The surface this nanobody covers is a stretch of beta strands and neighboring loops on a PPC domain-containing protein from Pseudomonadota. Every structure and every effect on binding here is inferred by computation, and none is measured.

Here is the target: MKLSSKPDDGHPGFVEVRKFLHAGQPSYPRTLDLEANPAEELRITLQPGTRVGDALRRVLARYGQRGGVGRMCGGTARILQYHRIENTGDANRPYDYGPPHVLQGTISFVTGAITVGQNQDGKILLHCHSGFIDGDGTIHGGHLLLDTVEVGDDPLIIRLCLFSQGAFVVNSDEETLFSLLHPTPME

And here is the starting binder: EVQLVESGGRLVRTGGSLRLSCAASGFISSINIMGWFRQAPGKEREVVAAIDMSGGTTWHADFVKGRFTISRDNAKNTVYLQMNSLKPEDTAVYYCAALVRRGFDYYGDYWGQGTQVTVSS

The predicted pose of the binder on its target:
Amino acid sequence: MKLSSKPDDGHPGFVEVRKFLHAGQPSYPRTLDLEANPAEELRITLQPGTRVGDALRRVLARYGQRGGVGRMCGGTARILQYHRIENTGDANRPYDYGPPHVLQGTISFVTGAITVGQNQDGKILLHCHSGFIDGDGTIHGGHLLLDTVEVGDDPLIIRLCLFSQGAFVVNSDEETLFSLLHPTPME
Amino acid sequence: EVQLVESGGRLVRTGGSLRLSCAASGFISSINIMGWFRQAPGKEREVVAAIDMSGGTTWHADFVKGRFTISRDNAKNTVYLQMNSLKPEDTAVYYCAALVRRGFDYYGDYWGQGTQVTVSS
Repeated sequence: MKLSSKPDDGHPGFVEVRKFLHAGQPSYPRTLDLEANPAEELRITLQPGTRVGDALRRVLARYGQRGGVGRMCGGTARILQYHRIENTGDANRPYDYGPPHVLQGTISFVTGAITVGQNQDGKILLHCHSGFIDGDGTIHGGHLLLDTVEVGDDPLIIRLCLFSQGAFVVNSDEETLFSLLHPTPME
Repeated sequence: EVQLVESGGRLVRTGGSLRLSCAASGFISSINIMGWFRQAPGKEREVVAAIDMSGGTTWHADFVKGRFTISRDNAKNTVYLQMNSLKPEDTAVYYCAALVRRGFDYYGDYWGQGTQVTVSS
């Protein structure tokens, strides 16, 4: 049995936010103390109206722009854009990215995995795979473009683990290509 | 392939309780979200609850908050919907669904066959 209906407007777009709230302070950071390497654990609460990408970059700047991983723990968005790989119907290229999907309204986050990396110039790159539910009750999943996300009426909680050393570095010539950097061998 | 099998739907009286189960099999490590939907006769299908299969974050629709609880059993690859304080308007076919992530950004959804819940006055 097949789920019905996703909106397809064919164009990226979002309502620009006129109100910007400061990101949550790390007044309650959880310290993850691993004997192999030090790491910092943060619980960040982003208030309604916050632009997520900008807010996360400001938090990360306070910690020296270290690499890390994070998880979305609920909350809503008013607008977001995302990509997913779609079936093209072309036997020579059966799967490719479609245009970005734009959602507006009340979008509820269920899951989200965030990777904090950088390009070779040290600029912070945010990569996110997320699953969420729109106002029509459709479940979506894909590559969430964090810079397009504005927090909705329910605050967005993000847990980040920042590494003291090691980073996910991408070549400046590539899109958000990304090597998973595990903690180095602990022997 | 992911396969989903619902069970537990039955007739129950107003105010009663019922627990639905959804067992997942196949490529279960690829399942990103599981959830419950319902469809009453003549109405559109609506999402009831969802759960993040890795982190355990739950989501519940407003019309069931405080009455229904989604949960999971890691050992059995099973998701449950505990339904309390049932009302006649909860009468519907309940469907289990899974959002599966395969590889990079390839996503697909899978559905069970549905289980009937009937709440009598």

Numbering runs sequentially along each chain, without an antibody scheme. At the outset, the binder's Ile33 in CDR1 rests on the target's Val110, Thr111 and Gly131. CDR2 makes polar contacts with target Arg71, CDR3 reaches target Ile85 and His129, and the framework covers target Leu3 and Ile139. Each step changes the best design so far, which we call the template.

We begin with D105Y, whose predicted binding resembles that of the template. Asp105 in CDR3 makes a backbone hydrogen bond with target Ile85 and also bonds to target Tyr97 and His129. Tyrosine instead lies against the target's Ile85, Thr176, Phe178 and Leu180, with a hydrogen bond to Thr176. The exchange appears roughly even, and we keep aspartate.

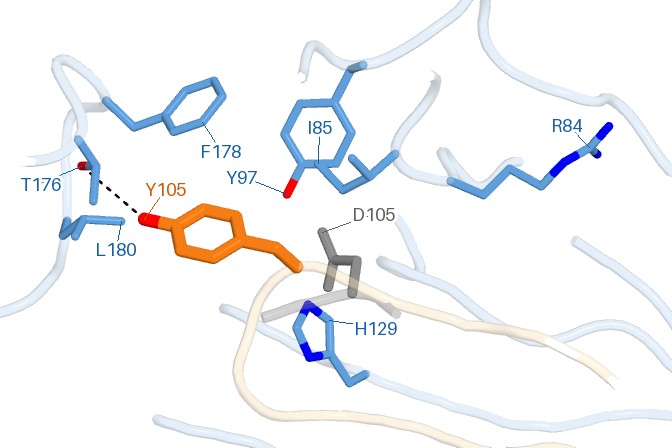
D105Y is shown with the old side chain in gray, the new one in orange, and target residues including Ile85, His129 and Thr176 in blue. Only one of the repeated predictions is pictured each time, with dashes for its possible hydrogen bonds; the text counts only contacts that most of the models share.

It seems from the model that S29F is strongly unfavorable to binding. Ser29 in CDR1 has no lasting contact with the target, and the variant cannot be placed reliably. A bulky ring might disturb the loop's shape, but the contacts offer no explanation.

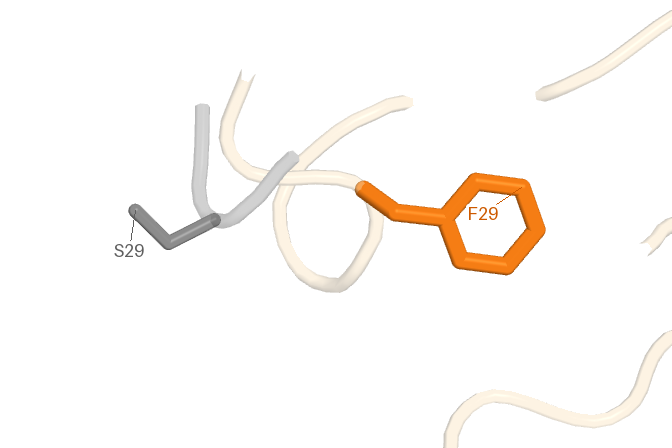
S29F is laid onto the earlier pose, with no target residue near enough to draw.

Next comes I33A+S54G, predicted to be much looser than the template. Ile33 covers the target's Val110, Thr111 and Gly131, while Ser54 in CDR2 hydrogen-bonds to target Arg71. With both shortened, the model finds no dependable arrangement for the complex. Alanine offers less nonpolar surface and glycine has no hydroxyl, so either loss could matter.

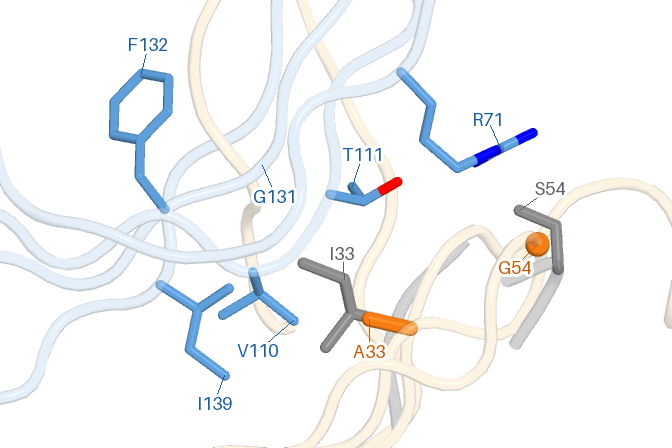
I33A+S54G is laid onto the earlier pose, beside target Arg71, Val110, Thr111 and Gly131.

R101L renders the binder more potent at binding the target, by prediction. Arg101 in CDR3 leans on target His129 and hydrogen-bonds to it, whereas leucine settles against target Gly141. The binder shifts, losing the bond from its Asp105 to target His129, along with the contacts of its Tyr106 and Tyr107 with target Tyr95 and Gly141, respectively. Glycine leaves the target's backbone exposed, and a compact nonpolar side chain may fit there more easily than a long charged one. This variant becomes the template.

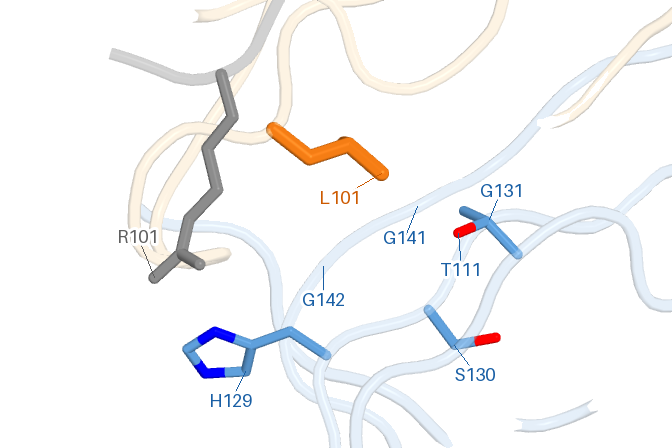
R101L appears with target His129, Ser130, Gly141 and their neighbors.

Set against that template, L101Y underperforms by a wide margin in predicted binding. Leucine's contact with target Gly141 disappears, the binder moves, and tyrosine only grazes target His129. The larger, rigid ring plausibly fits this spot poorly, and leucine stays.

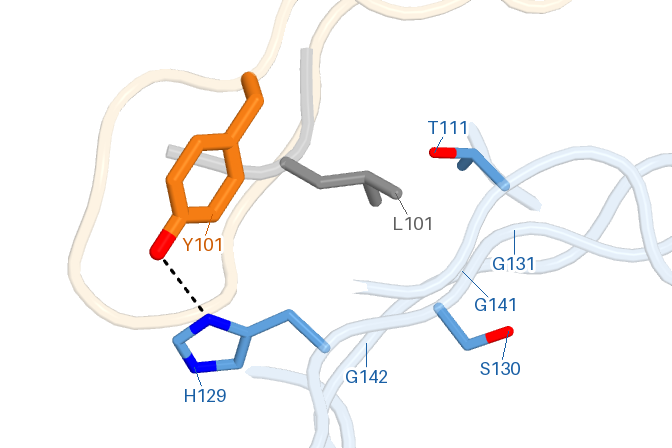
L101Y appears among target Thr111, His129 and Gly141.

Modelled binding by the N32Y+Y110L variant trails far behind that of the template. In CDR1, Asn32 just brushes target Thr111, while tyrosine lies against the target's Thr111, His129 and Ser130. In CDR3, Tyr110 has no stable partner, while leucine reaches target Val15. The pose changes and other CDR3 contacts return. So added contacts are no guarantee of improvement, and here they explain neither the loss nor which edit causes it.

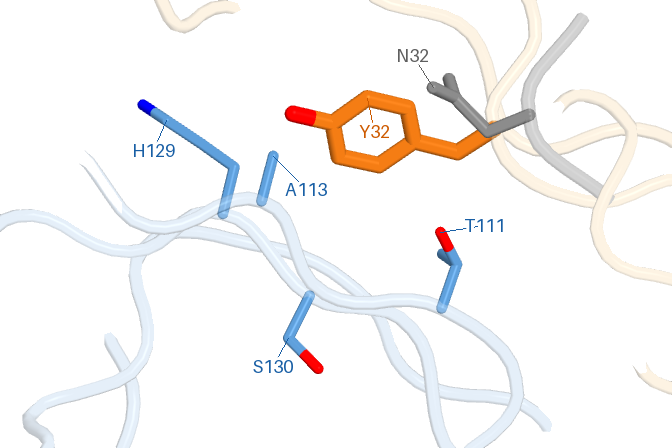
N32Y is shown beside target Thr111, Ala113, His129 and Ser130.

G103S+Y106L, placed in the template, seems inconsequential for predicted binding. Both sit in CDR3. Gly103 skims target His129, and serine adds only a faint touch on target Ile85. Tyr106 skims that same isoleucine, whereas leucine rests on target Val17. As the binder moves, its Leu101 gains target Ser130 and its Tyr107 gains target Arg84, without evident benefit. Neither edit is kept.

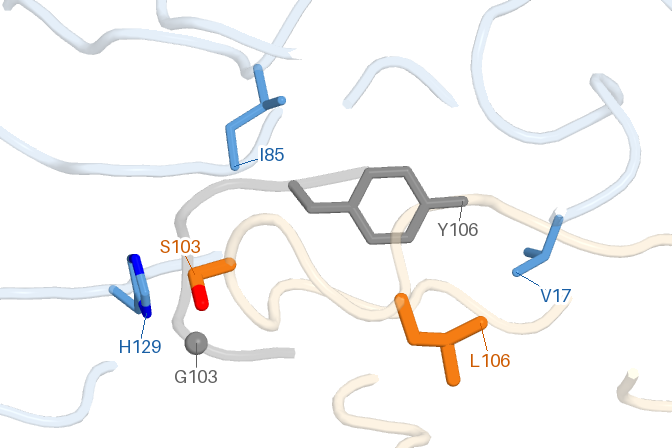
G103S+Y106L is shown near target Val17, Ile85 and His129, with the old binder laid onto the new pose.

Now take D105Q, probably indistinguishable from the template in computed binding. By this point Asp105 simply rests on target Ile85, and glutamine, in a shifted pose, holds no lasting contact. Together with the earlier tyrosine, this suggests that the negative charge is dispensable. The template is unchanged.

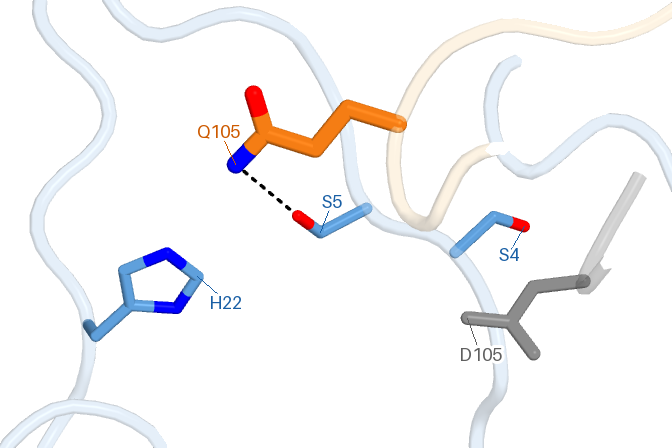
D105Q is shown with target Ser4, Ser5 and His22, the old binder overlaid on the new pose.

Y107F leaves the binder neither more nor less potent in predicted binding. Tyr107 lies against the target's Phe14 and Ile85. Without the hydroxyl, the ring meets target Arg84 in an altered pose, and binder Phe104 picks up target Tyr97. CDR3 apparently has comparable ways to settle here, and we retain tyrosine.

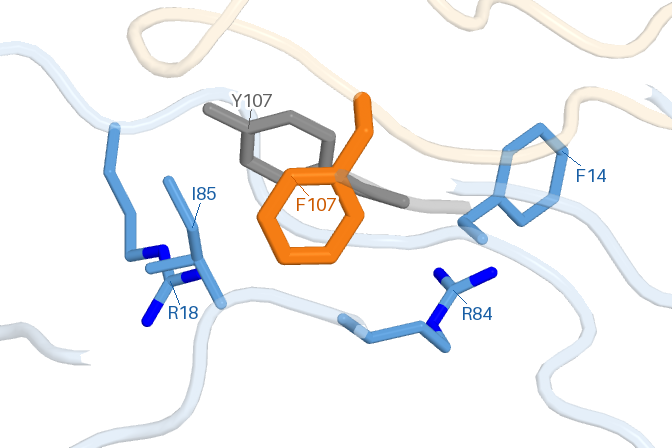
Y107F appears with target Phe14, Arg18, Arg84 and Ile85.

The pair I33L+Y106F outperforms the template in predicted binding. Leu33 covers the same target residues as isoleucine: Val110, Thr111 and Gly131. Phe106 gives up tyrosine's light touch on target Ile85, and the binder shifts so that its Leu101 also meets target Ser130. Leucine's different branching may suit the strand surface, but we cannot separate its effect from that of phenylalanine. Both edits enter the template.

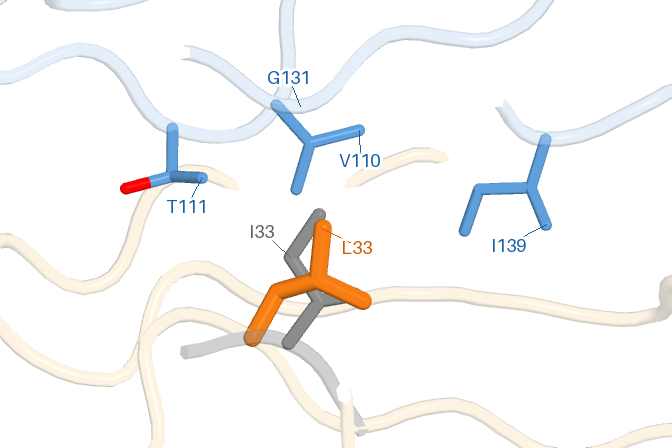
I33L is shown against target Val110, Thr111, Gly131 and Ile139.

Computed binding by the I28T variant is much like that of this new template. Neither side chain at this CDR1 position engages the target steadily, which may be why a more polar residue is tolerated. Binder Leu101 gains a contact with target His129, but the edit is not carried forward.

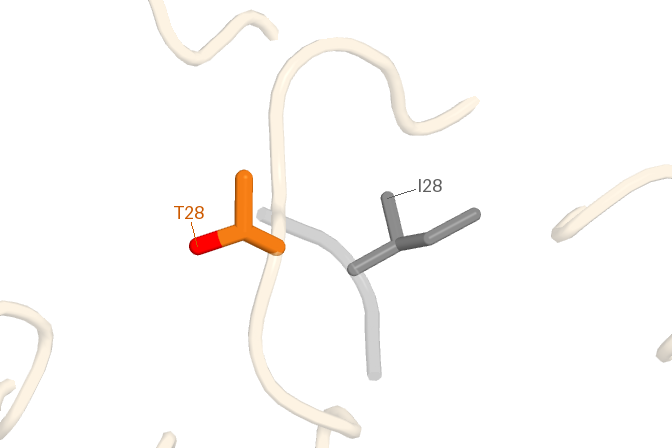
I28T is shown with the old binder laid onto the new pose and no target residue within drawing range.

T57D+L101R appears, in the model, to be highly unfavorable to binding. Thr57 in CDR2 lightly touches the target around Cys73 and Val110, and aspartate forms a salt bridge with target Arg71. Arginine regains its hydrogen bond to target His129 but surrenders leucine's contacts with target Phe14, Ser130 and Gly141. The binder moves, restoring the backbone bond from its Asp105 to target Ile85, while its Leu33 loses target Thr111 and its Asp52 loses target Val110. A penalty for arginine would agree with R101L, although aspartate may contribute too.

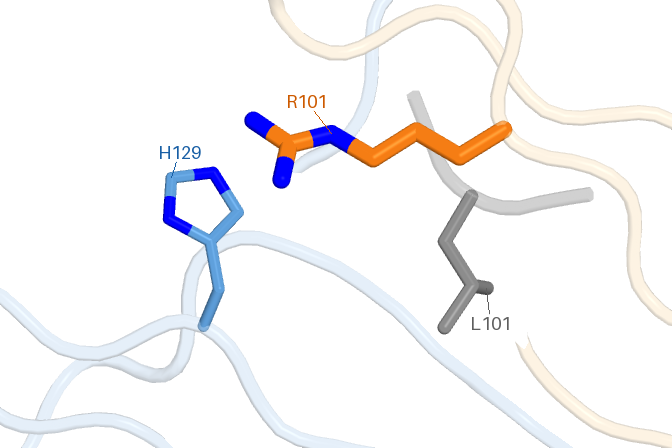
L101R is shown beside target His129, with the old binder laid onto the new pose.

Consider S54G+T57N, expected to bind about as tightly as the template. Serine and glycine both merely graze target Arg71, and asparagine, like threonine, skims the target's Cys73, Gly74 and Val110. Elsewhere, framework Arg45 gains a salt bridge with target Asp9. We keep neither edit. The tolerance of glycine casts suspicion on alanine in I33A+S54G, though the template and the partner edit both differ.

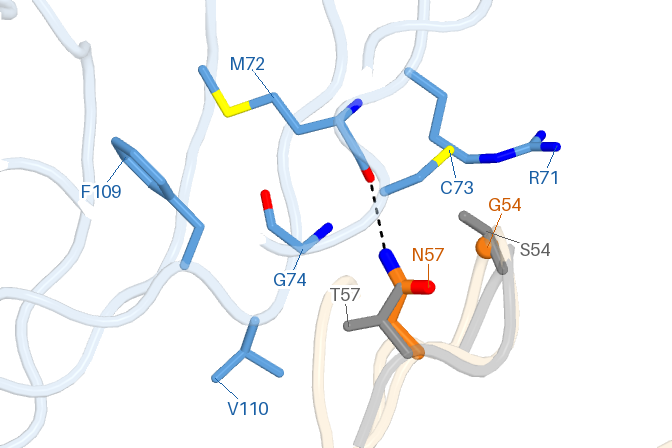
S54G+T57N appears with target Arg71, Cys73, Gly74 and Val110.

W59N makes the binder far less potent in predicted binding. Trp59 in CDR2 sits on target Ile133, and asparagine still reaches that residue as the pose changes. The partner is the same, but a small polar amide probably cannot shield a nonpolar side chain as a broad indole ring does. Tryptophan stays.

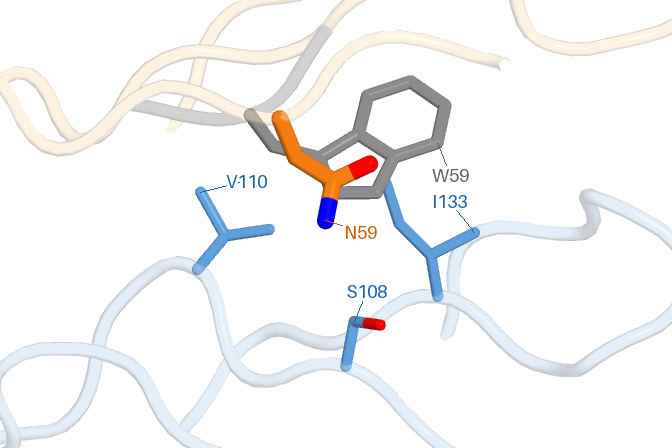
W59N is shown with target Ser108, Val110 and Ile133.

The combination A97Y+L101G matches the template in modelled binding. Ala97, at the base of CDR3, has no regular target contact, while tyrosine reaches target Ile139. Glycine loses all of leucine's contacts. In the shifted pose, binder Asp105 recovers hydrogen bonds to target Ile85 and His129, while binder Asp52 loses its bond to target Thr111. The gains may offset the losses, or avoiding bulk at position 101 may matter more than filling the space. The template stands.

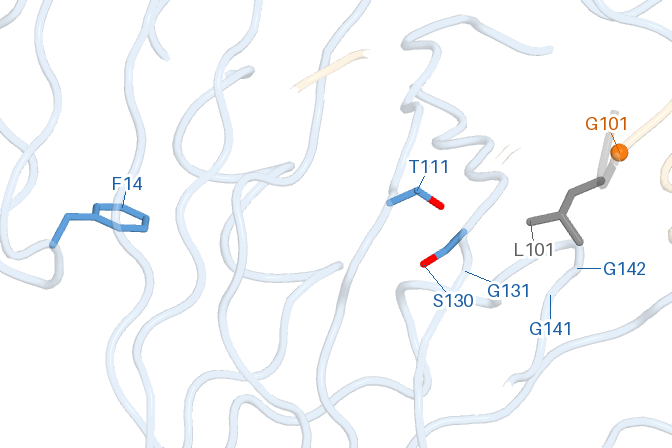
L101G appears with target Phe14, Ser130, Gly141 and nearby residues.

Predicted binding by the L101W variant trails that of the template. Tryptophan keeps target Ser130 but exchanges target Phe14 and Gly141 for Thr111 and His129. The binder repositions, its Asp52 gaining a salt bridge with target Arg71 and its Phe104 moving from target Ile85 to Leu180. The loss is milder than tyrosine's on an earlier template, so size alone is unlikely to explain it, but neither ring serves as well as leucine.

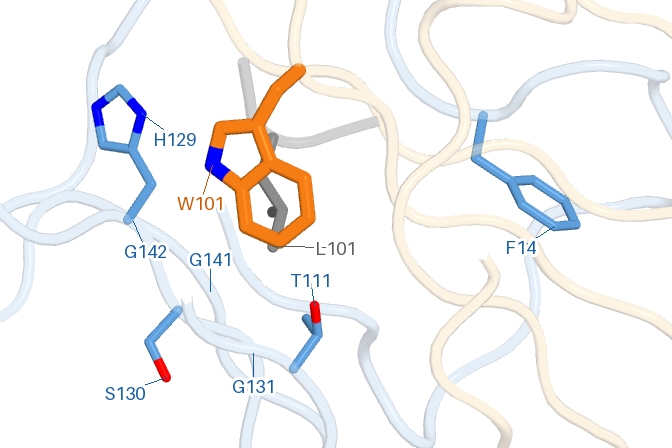
L101W is shown among target Phe14, Thr111, His129, Ser130 and Gly141.

The best design overall therefore carries I33L+R101L+Y106F. It has a confidently modelled interface and is predicted to bind far better than the starting nanobody.

Here is its sequence: EVQLVESGGRLVRTGGSLRLSCAASGFISSINLMGWFRQAPGKEREVVAAIDMSGGTTWHADFVKGRFTISRDNAKNTVYLQMNSLKPEDTAVYYCAALVLRGFDFYGDYWGQGTQVTVSS

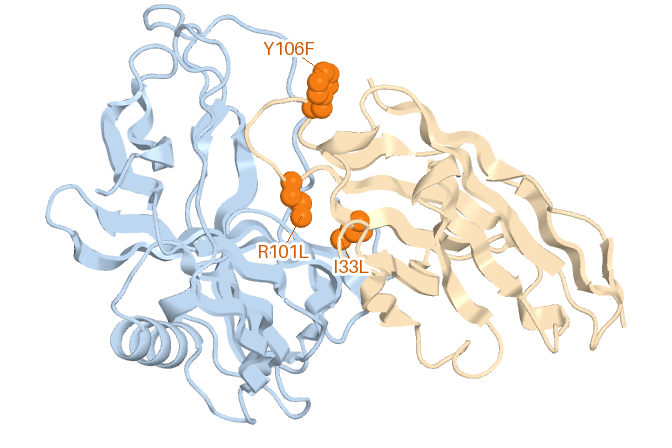
The whole final complex shows the target in pale blue and the binder in pale orange, with the side chains changed by I33L+R101L+Y106F as orange spheres.

So what does this target want? The predictions favor medium-sized nonpolar side chains at binder positions 33 and 101, with one leucine over the target's Val110, Thr111 and Gly131, and the other against its Phe14, Ser130 and Gly141. They also favor tryptophan at binder position 59, over target Ile133. Around these, the binder's Asp52 hydrogen-bonds to target Thr111, its aromatic Phe104 and Tyr107 meet target Ile85, and its framework Phe37 and Trp111 cover target Leu3, though of these only Tyr107 has been varied.

The predictions tolerate the changes tried at binder positions 28, 105 and 107. They argue against arginine or a large ring at 101, a small polar residue at 59, phenylalanine at 29, the pair N32Y+Y110L and, less certainly, alanine at 33. On this surface, they tend to favor a good nonpolar fit over extra hydrogen bonds or salt bridges.